Substitutions in a minibinder against a HIT domain-containing protein

A tryptophan in a loop was the landmark of this site on the target, a HIT domain-containing protein. Aliphatic side chains lay nearby, along with polar loops and an acidic helix. The binder was a helical design of 79 residues.

Target sequence: MSDEVAAAKEAAQAYKSSDGDGAGPATVFDKILSGEWSSNKVHEDDLALAFRDISPQAPVHVIVIPKHRDGLTKLSNAREDQKDILGHLMYVAQMVGKKECPEGFRIVINDGEHGAQSVYHLHIHVLGGRQMGWPPG

Starting binder sequence: SRRRRRRRIRRYKELLREFAREQGIELEPEEIAELAVALDIGNYQAQFRLINAIAERNPSITPEEIYEGLRRISRRVRQ

Computed backbone of the complex, before any changes:
């Protein structure tokens, strides 16, 4: 079993074990949002935070998250009335990608175990600063 | 690719040992191995758990300082 698959499986188990209060379990992103852990912030507004990944997988690797999780532990939990926040997150992601990666970038959202999601707080990866490979995975 | 990954993991381990020496902290060989993999694949939850465990055993360094050290290590491996 690859390390990425094992990590996704572990995260999915922890998510399931949270007794389903709708808020989801605490994650490392809660520490970053509260300021308990420092972060290299790229963008911040009332709705979203964008910060550089601790272990970047590309020369540019930025994480964009909603400040208020509002049940968005994963993309597939989105409700129809959350289109505005999803649109805002995508807008922030493209703004970061355009500014940091003028030659092009890739946006990735992992959803669930098979999507290799390891943190159950919705987040968008912005990857660039090099030629991105194809296929994605 | 498996060869490139093994080289990255080896490089992470070297830099983690250097970090421990510079900070005067204890890292177990198994922690070093696990943290190197967590950094290579971007496993935030494993990084978070290990950072807290290391800080708990080493009162001279904070979780924040370990986090920043890992970020520097990752940039050096990925450059």
């Amino acid at each position: 079993m690859s390390d990425e698959v094992a990590a996704a499986k572990e995260a999915a188990q922890a998510y399931k074990s949270s007794d389903g209060d709708g808020a989801g379990p605490a994650t490392v992103f809660d520490k970053i949002l509260s300021g308990e852990w420092s972060s290299n912030k790229v963008h911040e507004d009332d709705l979203a935070l964008a910060f550089r990944d601790i272990s970047p997988q590309a020369p540019v690797h930025v994480i964009v998250i909603p400040k208020h999780r509002d049940g968005l532990t994963k993309l597939s939990n989105a409700r129809e009335d959350q289109k505005d926040i999803l649109g805002h997150l995508m807008y922030v992601a493209q703004m970061v990608g355009k500014k940091e990666c003028p030659e092009g970038f890739r946006i990735v959202i992992n959803d669930g175990e098979h999507g290799a999601q390891s943190v159950y707080h919705l987040h968008i990866h912005v990857l660039g600063g090099r030629q991105m490979g194809w296929p994605p995975g | 690719s498996r060869r490139r990954r093994r080289r990255r993991i080896r490089r992470y381990k070297e830099l983690l040992r250097e970090f421990a020496r510079e900070q005067g902290i204890e890292l177990e060989p198994e922690e070093i191995a696990e943290l190197a993999v967590a950094l290579d694949i971007g496993n935030y939850q494993a990084q978070f758990r290990l950072i807290n465990a290391i800080a708990e055993r080493n009162p001279s360094i904070t979780p924040e300082e370990i986090y920043e050290g890992l970020r520097r290590i990752s940039r050096r491996v990925r450059q």

All structures and binding outcomes here were computed, so read them as predictions rather than measurements. Initially, binder F48, I51, P63, E64 and Y67 surrounded the target's tryptophan, W37, while binder Y44 lay against target V28, F29, D53, I54 and V119. Each mutant was made from the best design so far, called the parent.

The E64Q mutant was expected to bind about as well as the parent. In binder helix 4, the glutamate had rested against target E36 and W37. Glutamine removed a negative charge beside E36 and hydrogen-bonded to its backbone but lost W37, while binder Q45 gained a bond to the target V28 backbone. These changes may have offset one another, and the parent was kept.

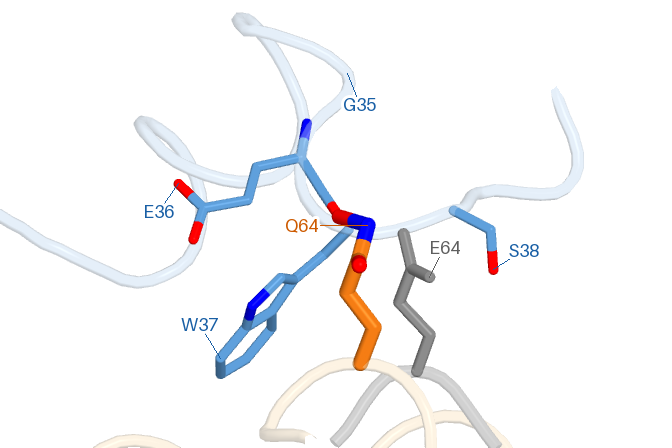
E64Q near target E36 and W37, with the old side chain gray, the new one orange and target residues blue. Dashes in these pictures mark polar contacts in a single prediction; only those that persist from model to model count as bonds in the text.

R71F, also in helix 4, was predicted to leave binding about unchanged and was not adopted. Arginine had touched target I54, and the ring reached R52 and P56 as well. However, binder Y44 lost target I54 and binder E68 lost its hydrogen bond to target S38, perhaps cancelling the added packing.

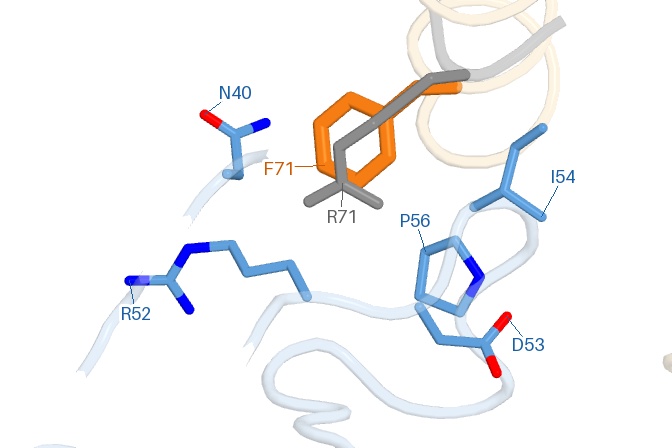
R71F with target R52, I54 and P56.

E68Y was computed to reduce affinity and was discarded. This helix 4 glutamate had hydrogen-bonded to target S38, an arrangement a bulky ring might not reproduce. The mutant could not be placed reliably on the target, so the cause remained uncertain.

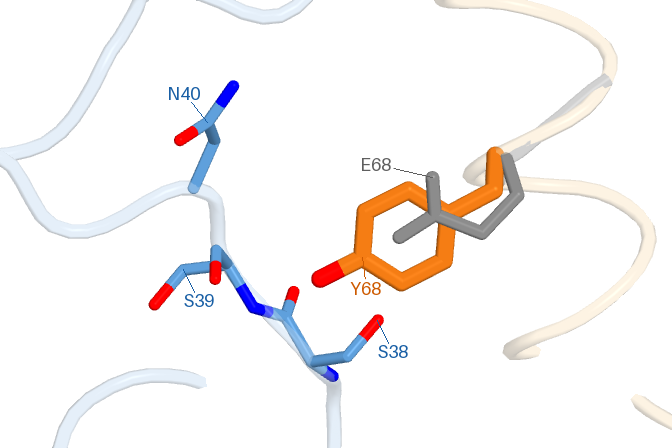
E68Y laid onto the parent's pose, near target S38, S39 and N40.

The binder carrying E64S and Y67F far outperformed the parent in predicted binding and replaced it. In helix 4, serine kept contact with target W37 but left E36. Tyrosine had touched target W37 and I54, and phenylalanine added V28 and I32, while binder R71 gained a hydrogen bond to the target S38 backbone. Shedding the ring's hydroxyl and a nearby charge plausibly suited this hydrophobic patch, though neither substitution was tested alone.

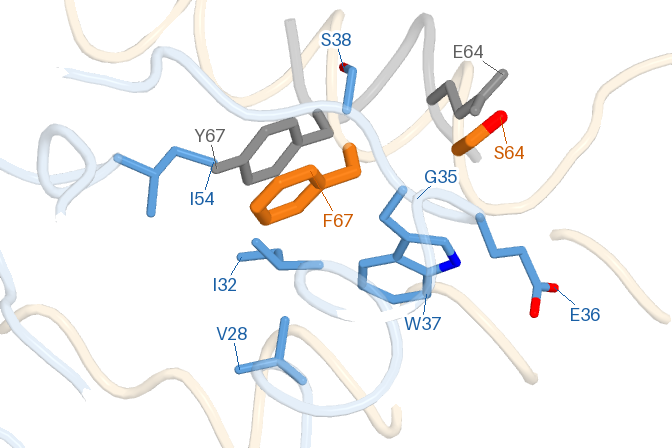
E64S and Y67F with target V28, I32, E36, W37 and I54.

Y44R and E68R made predicted binding far worse, so the parent stayed. In binder helix 3, Y44 had combined broad packing with hydrogen bonds to target D53 and the I54 backbone, while binder E68 had bonded to target S38. Flexible, positive arginines may have suited neither role, but no dependable pose emerged and their effects could not be separated.

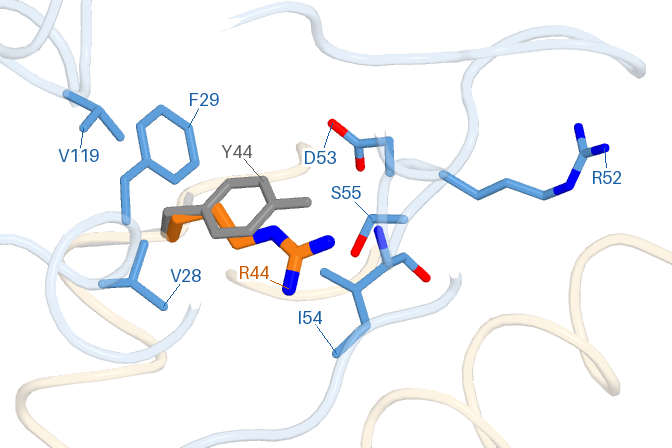
Y44R, with the mutant laid onto the parent's pose, near target V28, F29, D53 and V119.

Once S64Y was introduced, the modelled interaction weakened greatly, and the mutant was dropped. Serine had sat against target W37, whereas tyrosine met target V28, I32, F51 and I54 with the binder in a different pose. The large ring probably did not fit the original arrangement.

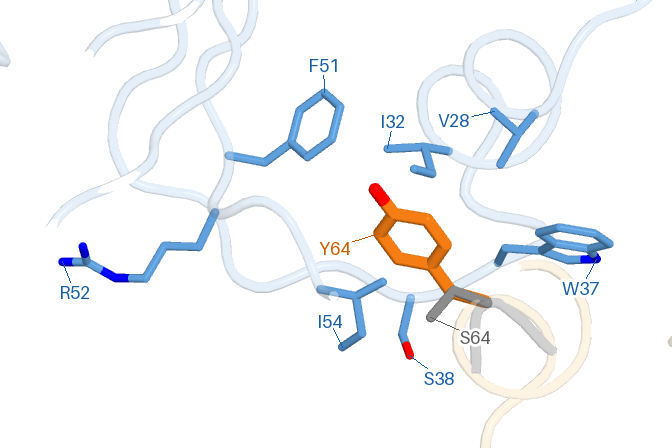
S64Y, with the parent laid onto the new pose, among target V28, I32, W37, F51 and I54.

The mutant with N43I and Y44I was expected to bind less tightly and was set aside. At binder loop position 43, isoleucine added target D3 to an existing A7 contact. At position 44, it retained only target V28 and V119 and lost the tyrosine's hydrogen bonds. Binder F67 also lost target V28 and I32. Removing the tyrosine seemed the likelier cause, although that substitution was not isolated.

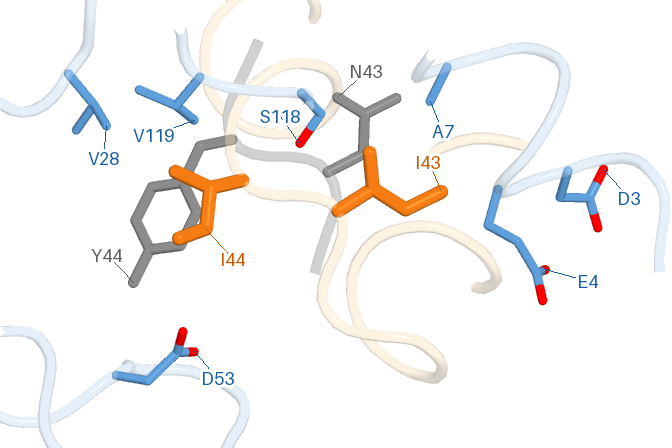
N43I and Y44I with target D3, A7, V28, D53 and V119.

Q45S was predicted to give a better binder, which became the parent. This helix 3 glutamine had only grazed target A14 and S118, whereas serine hydrogen-bonded to the S118 backbone. Binder R78 gained a bond to the target P56 backbone, though binder F67 lost target I32. A short side chain may have offered a well-placed donor with little flexibility to give up.

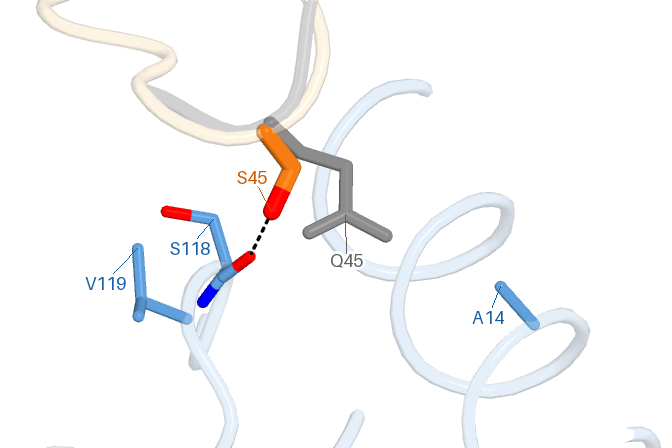
Q45S with target A14, S118 and V119.

S45Q and R71Q together were computed to lower affinity and were not kept. Restoring glutamine at position 45 removed the bond to the target S118 backbone. At position 71, glutamine preserved the target I54 contact and S38 backbone bond but lost the bond to the S38 side chain. Undoing the previous gain could have explained the decline without any cost from R71Q.

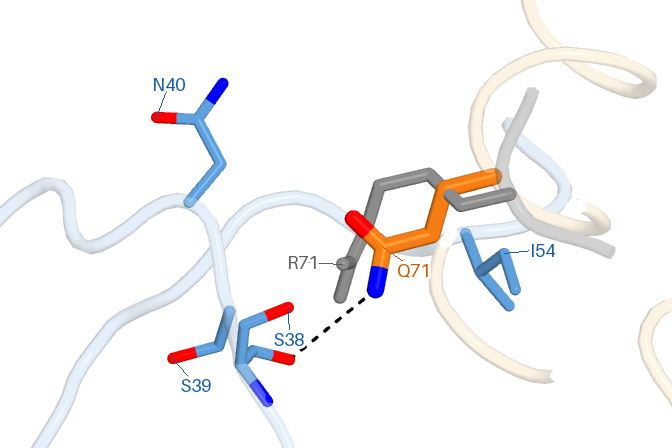
R71Q with target S38 and I54.

Carrying A46T and Q47L in helix 3, the binder surpassed the parent in modelled binding, and both substitutions went forward. Alanine had made no steady contact, and threonine merely brushed target E10. Leucine packed against target I54, where glutamine had only skimmed I54 and S55. Binder F67 regained target I32, while binder Y44 lost its hydrogen bond to target D53. Better hydrophobic coverage of I54 was a plausible explanation, but the credit belonged to the pair.

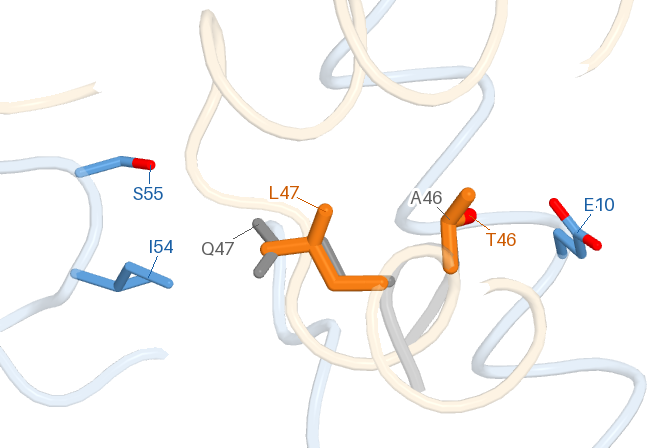
A46T and Q47L with target E10, I54 and S55.

R71M and S74N, in helix 4, made predicted binding worse and were rejected. Methionine kept target I54 but lost arginine's hydrogen bonds to S38. Asparagine retained serine's bond to the target I54 backbone and added one to S55. Elsewhere, binder Y44 lost target D53 and V119, and binder S64 lost target W37, suggesting that the pair disturbed packing beyond its own positions.

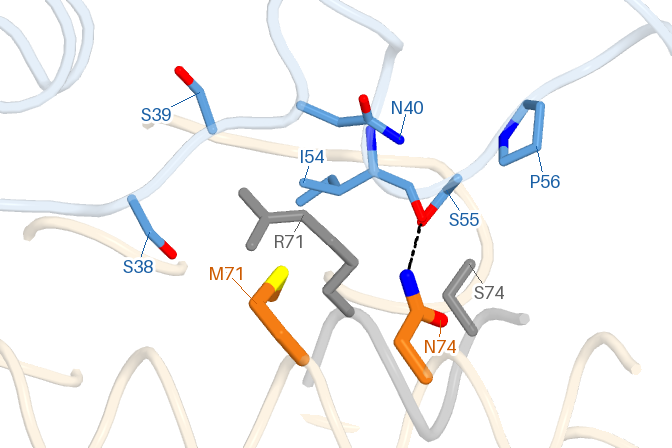
R71M and S74N with target S38, I54 and S55.

With I41V in helix 2, the computed interaction weakened, so isoleucine stayed. It had touched target D3 and E4, whereas valine, one carbon smaller, reached only E4. Even acidic residues offer nonpolar surface for packing, and isoleucine apparently covered it better.

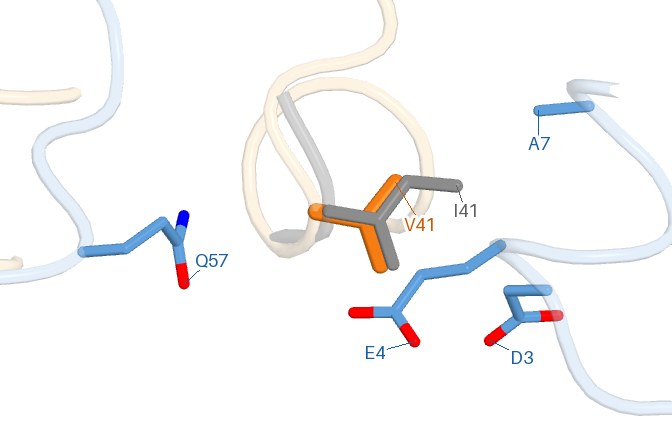
I41V with target D3, E4 and A7.

The mutant with L39K and S64N was expected to bind far less tightly and was discarded. In helix 2, lysine kept leucine's main-chain bond to target S55 and added bonds to S55 and the I54 backbone. Asparagine kept target W37 and added bonds to S38, while binder R78 lost its packing against target P56. These contacts did not explain so large a decline. One possibility was that stripping water from the new polar groups cost more than their bonds repaid.

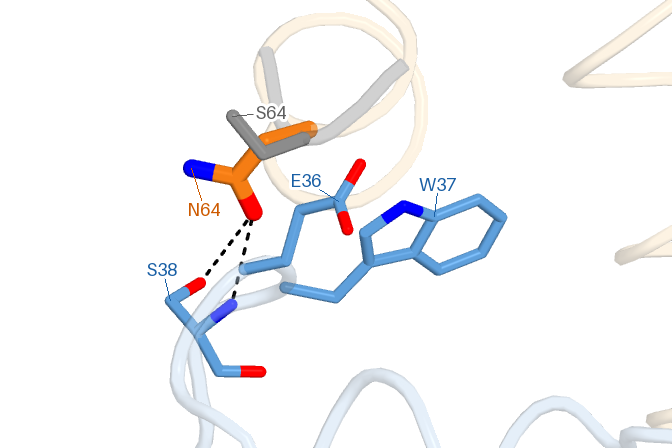
S64N with target E36, W37 and S38.

S64L was predicted to give a much poorer binder, so serine remained. Leucine touched target I32 and I54 as well as W37, but the binder's pose changed. As with tyrosine, extra bulk here may have displaced a better overall fit.

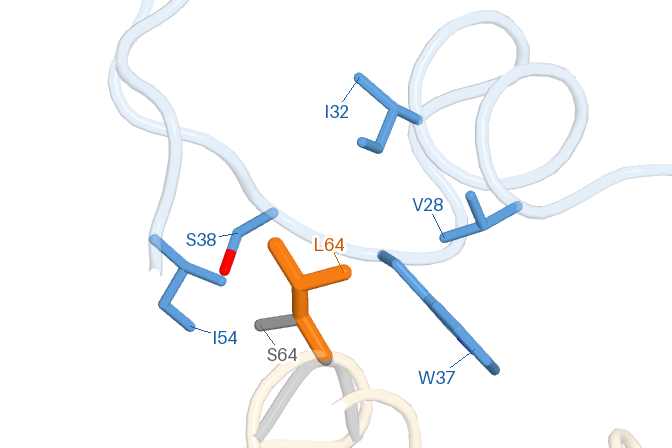
S64L, with the parent laid onto the new pose, near target I32, W37 and I54.

R71L was computed to be roughly neutral for affinity and was not carried forward. Leucine kept target I54 and replaced the hydrogen bonds to S38 with packing. Binder L39 and S74 gained packing against target I54, while binder F67 and R78 lost theirs against target I32 and P56, respectively. As with R71F, nonpolar contact seemed able to stand in for arginine.

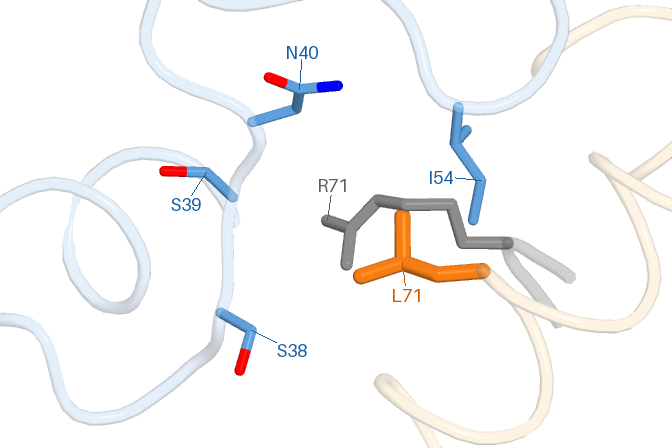
R71L with target S38 and I54.

The binder carrying D40E outperformed the parent in predicted binding and was kept. Both residues bonded to target Q57 through the helix 2 main chain, so the local contacts did not explain the gain. Binder R5 switched its salt bridge from target D3 to E4, hinting at an indirect effect.

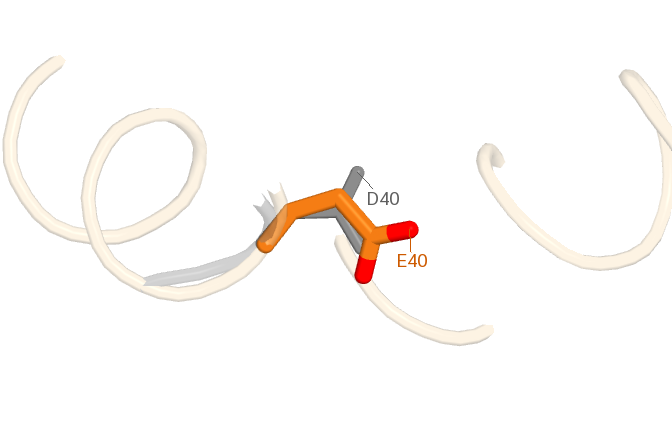
D40E, with no target residue close enough to be drawn.

The best design overall combined D40E, Q45S, A46T, Q47L, E64S and Y67F. It had a confidently modelled interface and was predicted to bind far better than the starting design.

Final binder sequence: SRRRRRRRIRRYKELLREFAREQGIELEPEEIAELAVALEIGNYSTLFRLINAIAERNPSITPSEIFEGLRRISRRVRQ

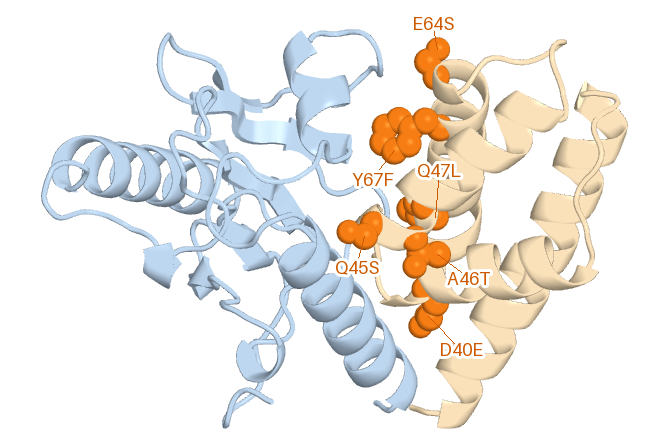
The final complex, with the target pale blue, the binder pale orange and side chains that differ from the start as orange spheres.

The predictions favored a hydrophobic center over target V28, I32, W37 and I54, built from aromatic binder residues Y44, F48 and F67 and aliphatic L47 and I51, although F48 and I51 were never varied. Alongside F67, they favored a small serine at binder position 64. Around that center, the preferred binder residues were serine at 45 to bond with the target backbone, isoleucine over valine at 41, and glutamate at 40 and 68. Position 71 tolerated arginine, phenylalanine or leucine. The predictions argued against bulk at 64, against changes that sacrificed Y44 or E68, and against assuming that extra hydrogen bonds would mean tighter binding.